# Side-chain substitutions in a nanobody against a Shewanella DUF2835 protein

A site built largely from β-strands poses a mixed chemical problem: a binder must cover exposed nonpolar side chains while finding partners for the charges and backbone groups among them. The target here, a DUF2835 family protein from Shewanella, presented such a surface to a nanobody (VHH). All structures and binding effects described here were inferred by computation, and none was observed experimentally.

Target sequence: MQQSNQVFQFPLNISYEDFLPYYRGQVTKVEVVDLAGRTLWISARHFRPFFTRSGIKAYFEMVVDSQGNLIQLNKI

Starting nanobody: QVQLQESGGGLEQPGGSLRLSCATSGVTSIILIQGWYRQAPGKQRELVATFFKNGRTTYADFVEGRFTISRDNAKNTVYLQMNGLRPEDTAVYYCHALVYDKDEDDNRVYWGQGTQVTVSS

The two are predicted to dock like this:
């Protein structure tokens, strides 16, 4: 049974203005580098709940399943 | 200044146990997470376990229930109890912390110097 989840921890620091192309759908993936040095490409839609007039500036913990589907994205 | 000090590493036989400690000192603000990464020779550093400020814990899948992270809140110290050790667990184990820095209104990541865990093959 290969029900292995993966856990990533990473910062996202992006201004209000710089996030607008993602919000408008002009760019669909956000590139982040996690604390282990791995590069991740994450659908921008998952960050919409955290977007404010100050942009997004937080650390996140992301859990994905063995197929790469997002299970959880939590602001730390 | 924030400092993290790991201890408790060593040489163990397969199936054996070790208990790692990580003392965090110099904190004047809020610790958001404390936890462990590990790095084996020629491999990327990888997350092992995390203890969150609210008491929640998370583990990498390779832990397979063998390790337990815990915290002594009075000492800002986290422990990693490692049971069922395997040769694949051989690595340098690094403590880390994410600390809110109120003077900068920003979060900062700190790392320890590492403690070696070696499991004989």
């Amino acid at each position: 049974m290969q029900q292995s989840n993966q856990v990533f921890q990473f910062p996202l620091n992006i201004s209000y203005e710089d996030f607008l192309p993602y919000y408008r759908g002009q760019v669909t993936k956000v590139e982040v580098v996690d604390l282990a040095g791995r590069t991740l490409w994450i659908s921008a839609r998952h960050f919409r709940p955290f977007f404010t007039r100050s942009g997004i500036k937080a650390y996140f913990e992301m859990v994905v399943d063995s197929q790469g589907n997002l299970i959880q994205l939590n602001k730390i | 200044q924030v400092q993290l000090q790991e201890s408790g590493g060593g040489l163990e036989q397969p199936g054996g146990s070790l208990r790692l400690s990580c003392a965090t000192s110099g904190v004047t603000s809020i610790i958001l997470i404390q936890g462990w990464y590990r790095q084996a020779p020629g491999k990327q550093r990888e997350l092992v376990a995390t203890f969150f400020k609210n008491g929640r814990t998370t583990y990498a899948d390779f832990v397979e229930g063998r390790f337990t992270i815990s915290r002594d809140n009075a000492k800002n110290t986290v422990y990693l109890q490692m049971n069922g050790l395997r040769p694949e667990d051989t690595a340098v184990y690094y403590c880390h912390a994410l600390v809110y820095d109120k003077d900068e209104d920003d979060n900062r990541v700190y790392w320890g110097q590492g403690t070696q865990v070696t499991v004989s093959s």

Residues were numbered sequentially along each chain, not by an antibody scheme. In the starting model, the nanobody's CDR3 loop lay against target Tyr59 and Lys57, CDR2 met target Gln9, Glu61 and Ile76, and CDR1 also touched Ile76. Framework residues contacted the target's N-terminal segment and its Leu35 and Ala36. Each round made substitutions in the template, the best nanobody up to that point, and was judged against it.

## 1. Leu98Phe

Leu98Phe, in CDR3, was predicted to be deleterious. The leucine had rested against target Tyr59, whereas the variant could not be placed reliably on the target. The larger, rigid ring may have lacked room in this template.

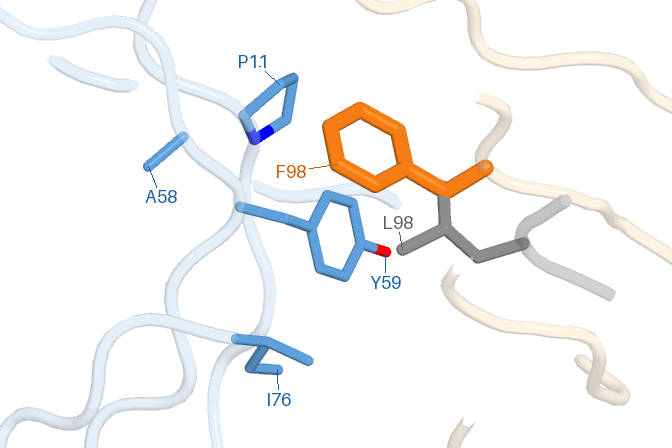
Leu98Phe, with the old side chain in gray, the new one in orange, and target Pro11, Ala58, Tyr59 and Ile76 in blue. These views use one predicted model apiece and draw its polar contacts as dashes; only those that persist from model to model count as bonds in the text.

## 2. Thr50Tyr

In CDR2, Thr50Tyr was predicted to be deleterious. Threonine had hydrogen-bonded to target Gln9, and no dependable complex emerged with tyrosine. Both carry a hydroxyl, but tyrosine holds it much farther from the backbone, probably too far out to keep that bond.

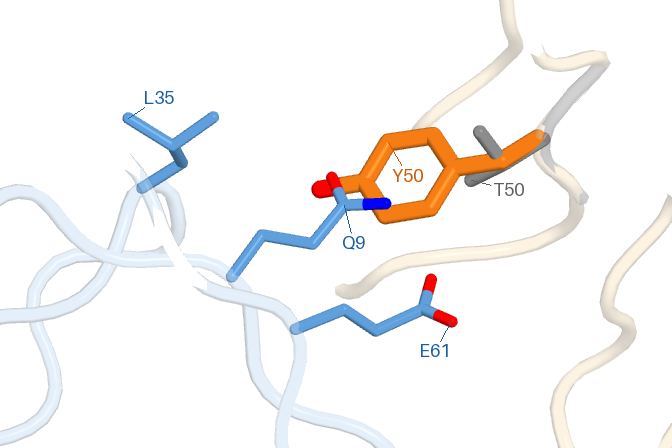
Thr50Tyr superimposed on the template's pose, with target Gln9, Leu35 and Glu61.

## 3. Phe52Val

The CDR2 substitution Phe52Val had a deleterious predicted effect. The phenyl ring had lain against target Glu61 and Ile76, and without it the binding mode was uncertain. Valine was probably too short to span both residues.

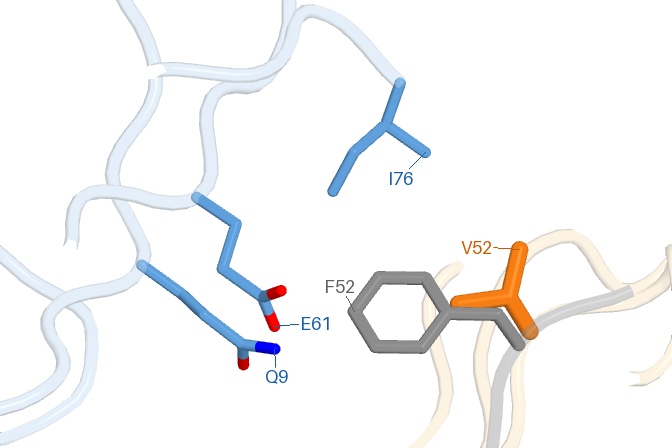
Phe52Val beside target Gln9, Glu61 and Ile76.

## 4. Thr58Gln and Leu98Pro

Together, Thr58Gln in CDR2 and Leu98Pro in CDR3 were predicted to be deleterious. The threonine had touched and hydrogen-bonded to target Glu61, and the leucine had met target Tyr59. The variant gave no trustworthy placement. Proline may have distorted the backbone, but the two effects could not be separated.

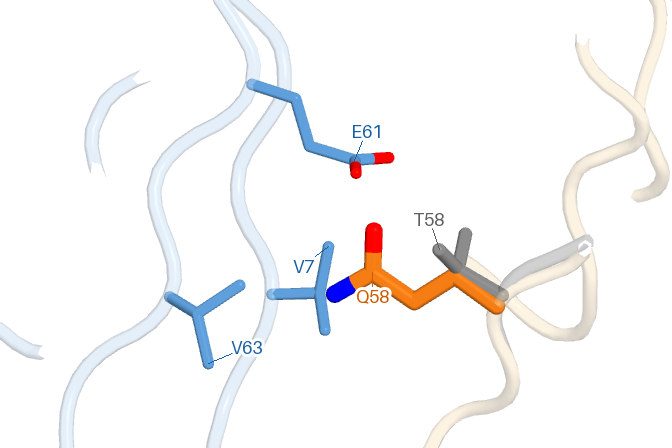
Thr58Gln overlaid on the template's pose, with target Val7, Glu61 and Val63.

## 5. Asp106Gln

Asp106Gln, in CDR3, was predicted to be deleterious. The aspartate had formed a salt bridge with target Lys57, which a neutral amide cannot reproduce. Loss of the charge was a plausible cause, although the variant's own contacts remained unresolved.

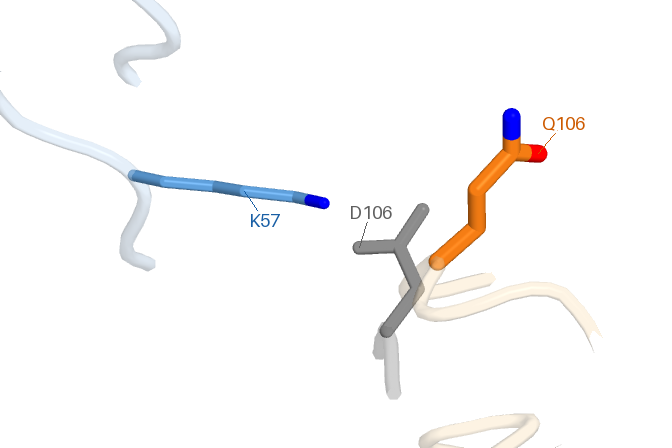
Asp106Gln next to target Lys57.

## 6. Leu98Val

The prediction for Leu98Val in CDR3 was deleterious, and the model settled on no clear binding mode. Valine is nonpolar like leucine but shorter, so it may have failed to reach target Tyr59.

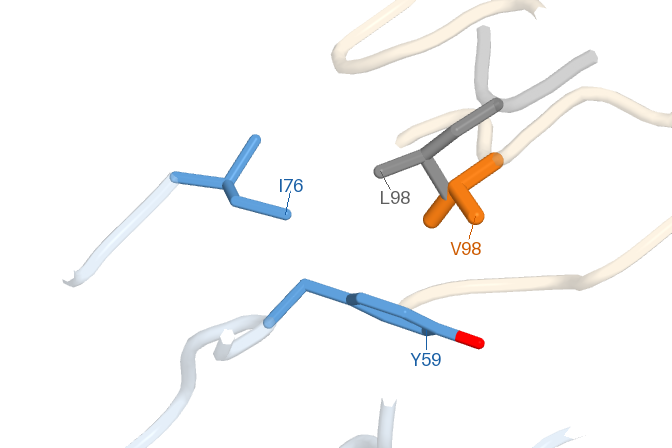
Leu98Val with target Tyr59 and Ile76.

## 7. Thr58Ile and Leu98Phe

Combining Thr58Ile in CDR2 with Leu98Phe in CDR3 was predicted to be deleterious. Isoleucine lacks the hydroxyl that threonine could offer target Glu61, and phenylalanine replaced the leucine at target Tyr59. No reliable complex was obtained. Since Leu98Phe had already been unfavorable alone, the isoleucine's share was unknown.

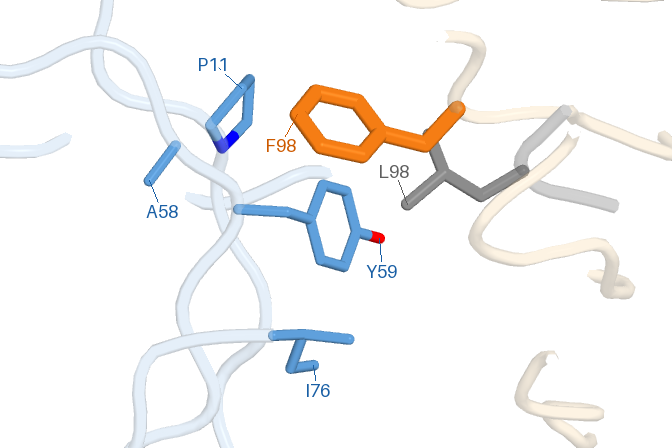
Leu98Phe among target Pro11, Ala58, Tyr59 and Ile76.

## 8. Ile33Ala

Ile33Ala, in CDR1, was predicted to be beneficial, and this variant replaced the starting design as the template. Isoleucine had packed against target Ile76, which alanine only grazed. The salt bridge from binder Asp106 to target Lys57 also disappeared. These losses did not explain the gain, though removing a bulky, β-branched side chain may have relieved crowding.

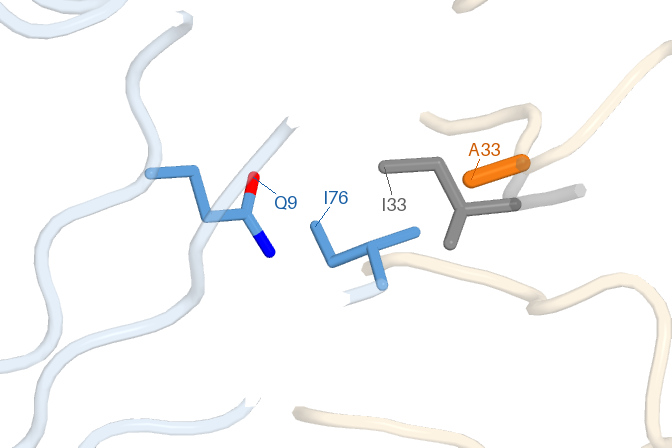
Ile33Ala near target Gln9 and Ile76.

## 9. Asn107Asp

In CDR3, Asn107Asp was predicted to be strongly deleterious. In the template, the asparagine hydrogen-bonded to the backbone of target Lys57 and lay against target Tyr59. The variant had no well-defined position on the target. Aspartate has nearly the same shape, but its side chain cannot donate a hydrogen bond and its charge is costly to bury, either of which could explain the result.

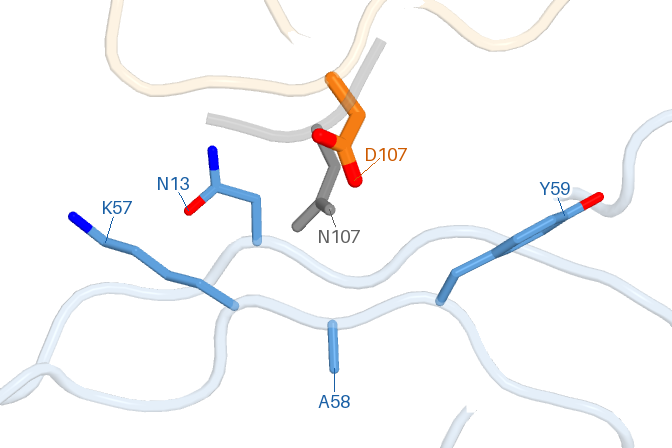
Asn107Asp with target Asn13, Lys57, Ala58 and Tyr59.

## 10. Leu98Phe

Made on the Ala33 template, Leu98Phe was predicted to be beneficial and was carried forward. Where leucine had contacted only target Tyr59, the ring also reached target Gln9, Leu35 and Ile76. This template differed from that of round 1 only at binder position 33, so the reversal depended on Ile33Ala. The smaller alanine plausibly left room for the ring near Ile76.

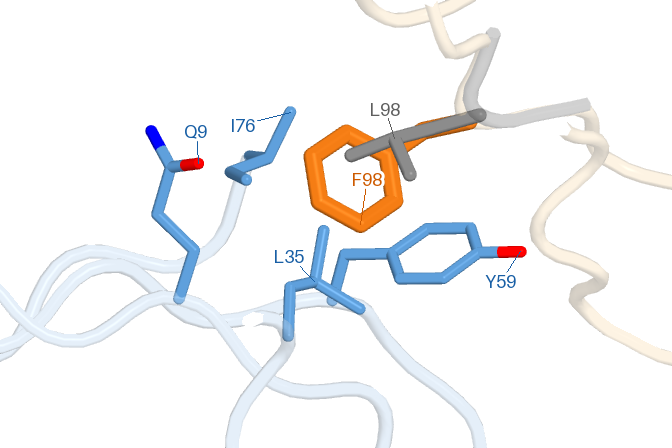
Leu98Phe among target Gln9, Leu35, Tyr59 and Ile76.

## 11. Leu32Glu and Thr58Arg

Leu32Glu in CDR1 and Thr58Arg in CDR2 were jointly predicted to be beneficial, and both entered the template. Glutamate touched target Tyr59, as leucine had. Arginine kept threonine's packing against target Val7 and Glu61 and replaced the hydrogen bond to Glu61 with a salt bridge.

Elsewhere, binder Asp105 gained a backbone hydrogen bond to target Lys57, binder Val109 moved from target Tyr59 to Pro11, and binder Phe98 lost contact with target Gln9. The new charge pair was a likely contributor, but this round isolated neither substitution.

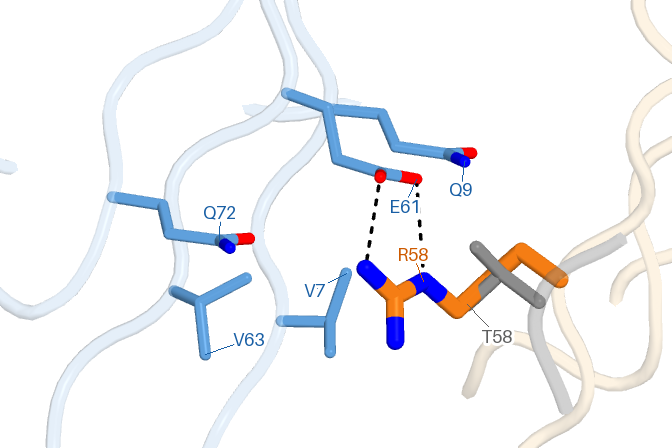
Thr58Arg with target Val7, Gln9, Glu61, Val63 and Gln72.

## 12. Glu32Lys and Val99Ile

The pairing of Glu32Lys in CDR1 with Val99Ile in CDR3 was predicted to be beneficial, and both were retained. Each position kept its interaction with target Tyr59, residue 32 through packing and residue 99 through a backbone hydrogen bond. Binder Tyr100 added its own backbone bond to Tyr59, while binder Asp61 left target Ser4 and binder Asn107 lost its bond to the backbone of target Lys57. The gain could not be assigned to either substitution alone.

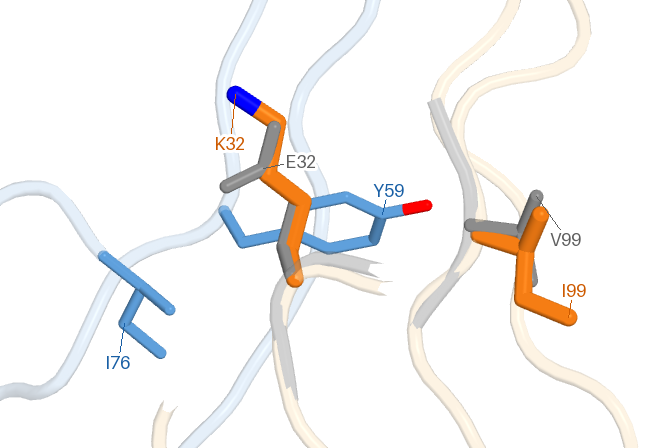
Glu32Lys and Val99Ile beside target Tyr59 and Ile76.

## 13. Phe98Leu and Arg108Gly

Phe98Leu with Arg108Gly, both in CDR3, was predicted to be neutral, so the template stood. Leucine still met target Tyr59 and Ile76 but no longer Leu35, and binder Tyr100 lost its backbone bond to Tyr59. Glycine preserved arginine's backbone hydrogen bond to Tyr59, which needs no side chain. Either both changes mattered little here, or their effects offset each other.

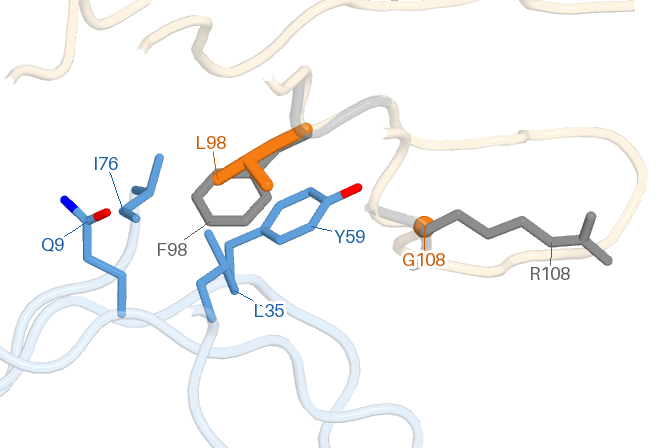
Phe98Leu and Arg108Gly with target Gln9, Leu35, Tyr59 and Ile76.

## 14. Arg58Ile and Tyr100Lys

Arg58Ile in CDR2, together with Tyr100Lys in CDR3, was predicted to be strongly deleterious. The arginine had touched target Val7 and paired with target Glu61, while the tyrosine's backbone had bonded to target Tyr59. The variant's placement was too uncertain to interpret. Isoleucine cannot form a salt bridge, which probably mattered, although the lysine may also have contributed.

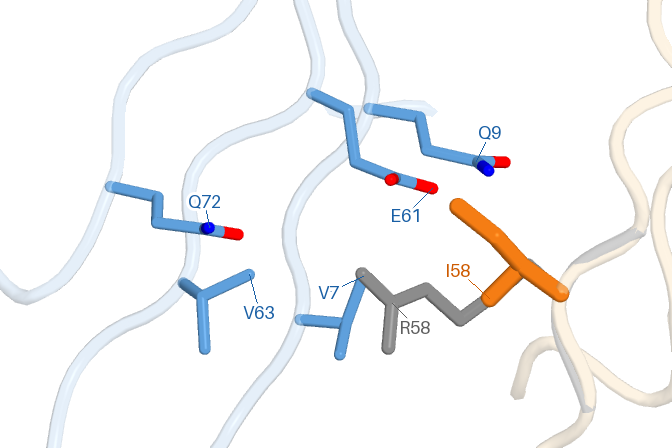
Arg58Ile superimposed on the template's pose, with target Val7, Gln9, Glu61, Val63 and Gln72.

## 15. Val109Tyr

For Val109Tyr, in CDR3, the predicted effect was strongly deleterious. Valine had sat against target Pro11 and Leu35. Tyrosine kept Leu35 but exchanged Pro11 for packing and a backbone hydrogen bond with target Tyr59.

The change spread: binder Lys32 shifted from target Tyr59 to Ile76, binder His96 left target Leu35, and binder Ile99 lost its backbone bond to Tyr59 as binder Asn107 gained one. The large ring apparently disturbed its neighbors more than the new contacts could repay.

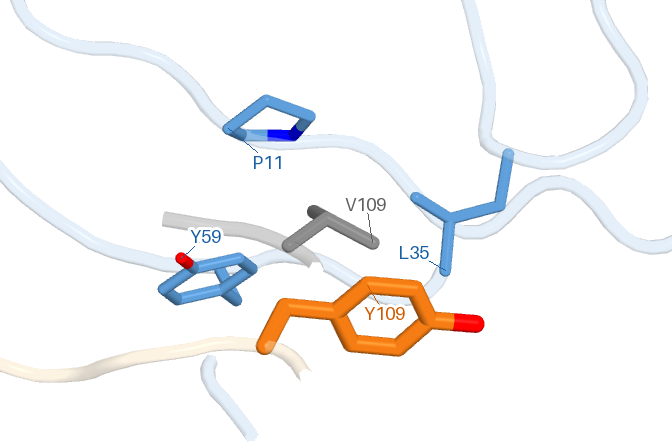
Val109Tyr with target Pro11, Leu35 and Tyr59.

## 16. Arg58Tyr

Arg58Tyr, in CDR2, was predicted to be strongly deleterious. With arginine's contacts to target Val7 and Glu61 removed, no convincing complex was found. Tyrosine offers bulk and a hydroxyl but no positive charge, suggesting that size and hydrogen bonding were poor replacements for the salt bridge.

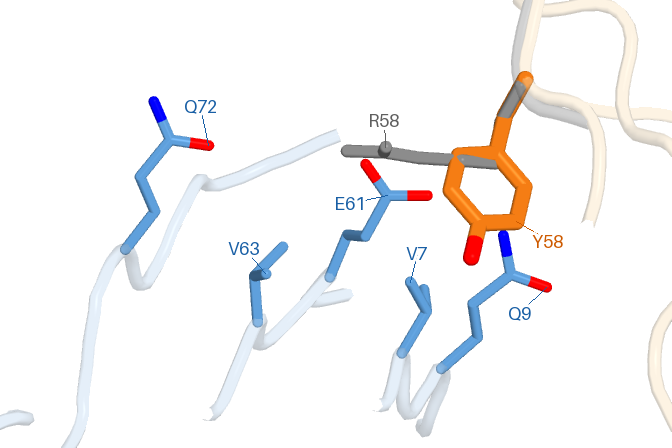
Arg58Tyr overlaid on the template's pose, with target Val7, Gln9, Glu61, Val63 and Gln72.

## 17. Lys32Leu

Restoring the starting CDR1 residue by Lys32Leu was predicted to be deleterious. Lysine had lain against target Tyr59, whereas leucine only brushed Tyr59 and Ile76. Hydrogen bonds from binder Tyr100 to target Tyr59 and from binder Asp106 to target Asn13 were also lost. Leucine had reached Tyr59 in an earlier template, so any advantage of the longer, flexible lysine probably depended on its surroundings.

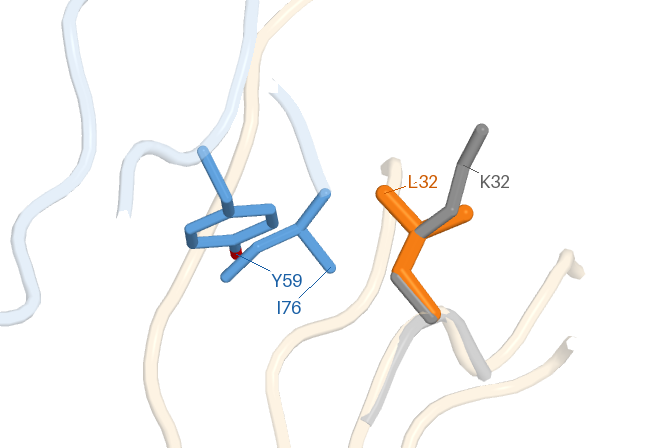
Lys32Leu near target Tyr59 and Ile76.

## 18. Lys32Ala and Asn107Leu

Lys32Ala in CDR1 and Asn107Leu in CDR3 were predicted to be deleterious in combination. Alanine made only marginal contact with target Tyr59 and Ile76. Leucine kept asparagine's packing against target Ala58 and Tyr59 and added Pro11 and Lys57, but gave up the hydrogen bonds to target Asn13.

Binder Tyr100 also lost its bond to Tyr59, binder Val109 moved from Pro11 to Tyr59, and binder Asp61 regained target Ser4. The added packing apparently failed to cover the losses, though neither substitution was tested alone.

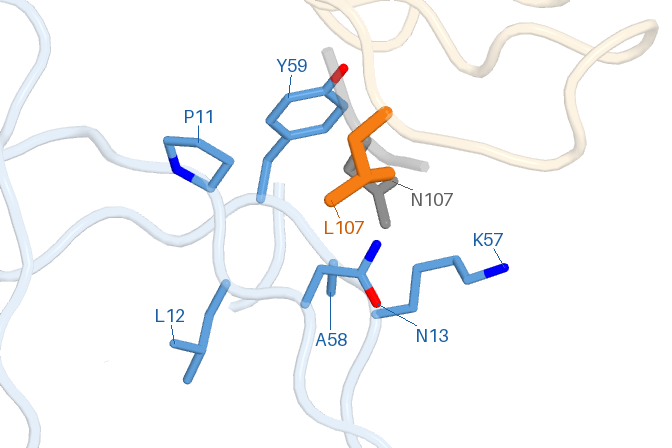
Asn107Leu among target Pro11, Leu12, Asn13, Lys57, Ala58 and Tyr59.

## 19. Arg58Thr

The CDR2 reversion Arg58Thr was predicted to be strongly deleterious. Threonine touched and hydrogen-bonded to target Glu61, but the salt bridge and the contact with target Val7 were gone. Binder Asn107 regained its bond to the backbone of target Lys57, while binder Tyr100 lost its bond to target Tyr59. This single change isolated arginine's advantage over the starting residue, which most likely came from its charge and reach.

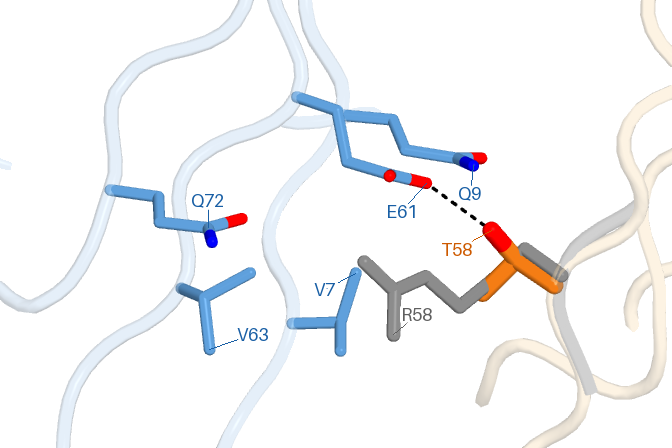
Arg58Thr with target Val7, Gln9, Glu61, Val63 and Gln72.

## The resulting design

The best design was the template established in round 12, carrying Leu32Lys, Ile33Ala, Thr58Arg, Leu98Phe and Val99Ile. It was predicted to be far better than the starting nanobody, and its interface was modelled with confidence.

Final nanobody: QVQLQESGGGLEQPGGSLRLSCATSGVTSIIKAQGWYRQAPGKQRELVATFFKNGRTRYADFVEGRFTISRDNAKNTVYLQMNGLRPEDTAVYYCHAFIYDKDEDDNRVYWGQGTQVTVSS

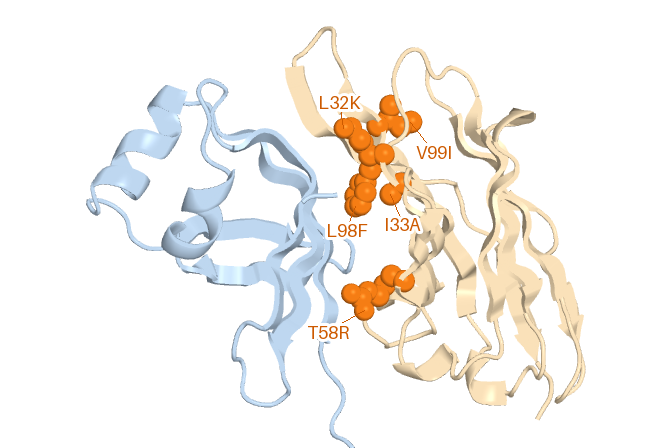
The whole final complex, with the target in pale blue, the binder in pale orange and side chains that differ from the start as orange spheres.

## What the predictions favored

The clearest preference was for a long, positively charged side chain at binder position 58, where arginine paired with target Glu61 and covered target Val7. Around target Tyr59, the predictions favored lysine at binder position 32 and phenylalanine at 98, the latter only with a small residue at 33. Leucine at 98 was comparable when accompanied by Gly108. Binder residues 99, 100 and 108 held Tyr59 through their backbones, so loop shape probably mattered too.

The predictions also favored keeping the binder's small polar Thr50 at target Gln9, aromatic Phe52 at target Ile76, and compact Val109 at target Pro11 and Leu35, along with its acidic Asp106 and neutral Asn107, both of which ended up bonded to target Asn13. Framework contacts, including those of binder Tyr37 and Leu47, went untested.

The changes to avoid were an uncharged residue in place of Arg58, a negative charge at 107, a bulky ring at 50 or 109, and a short valine at 52 or 98. Additional contacts alone did not reliably signal a better design, and the predicted value of a large side chain could depend on its neighbors.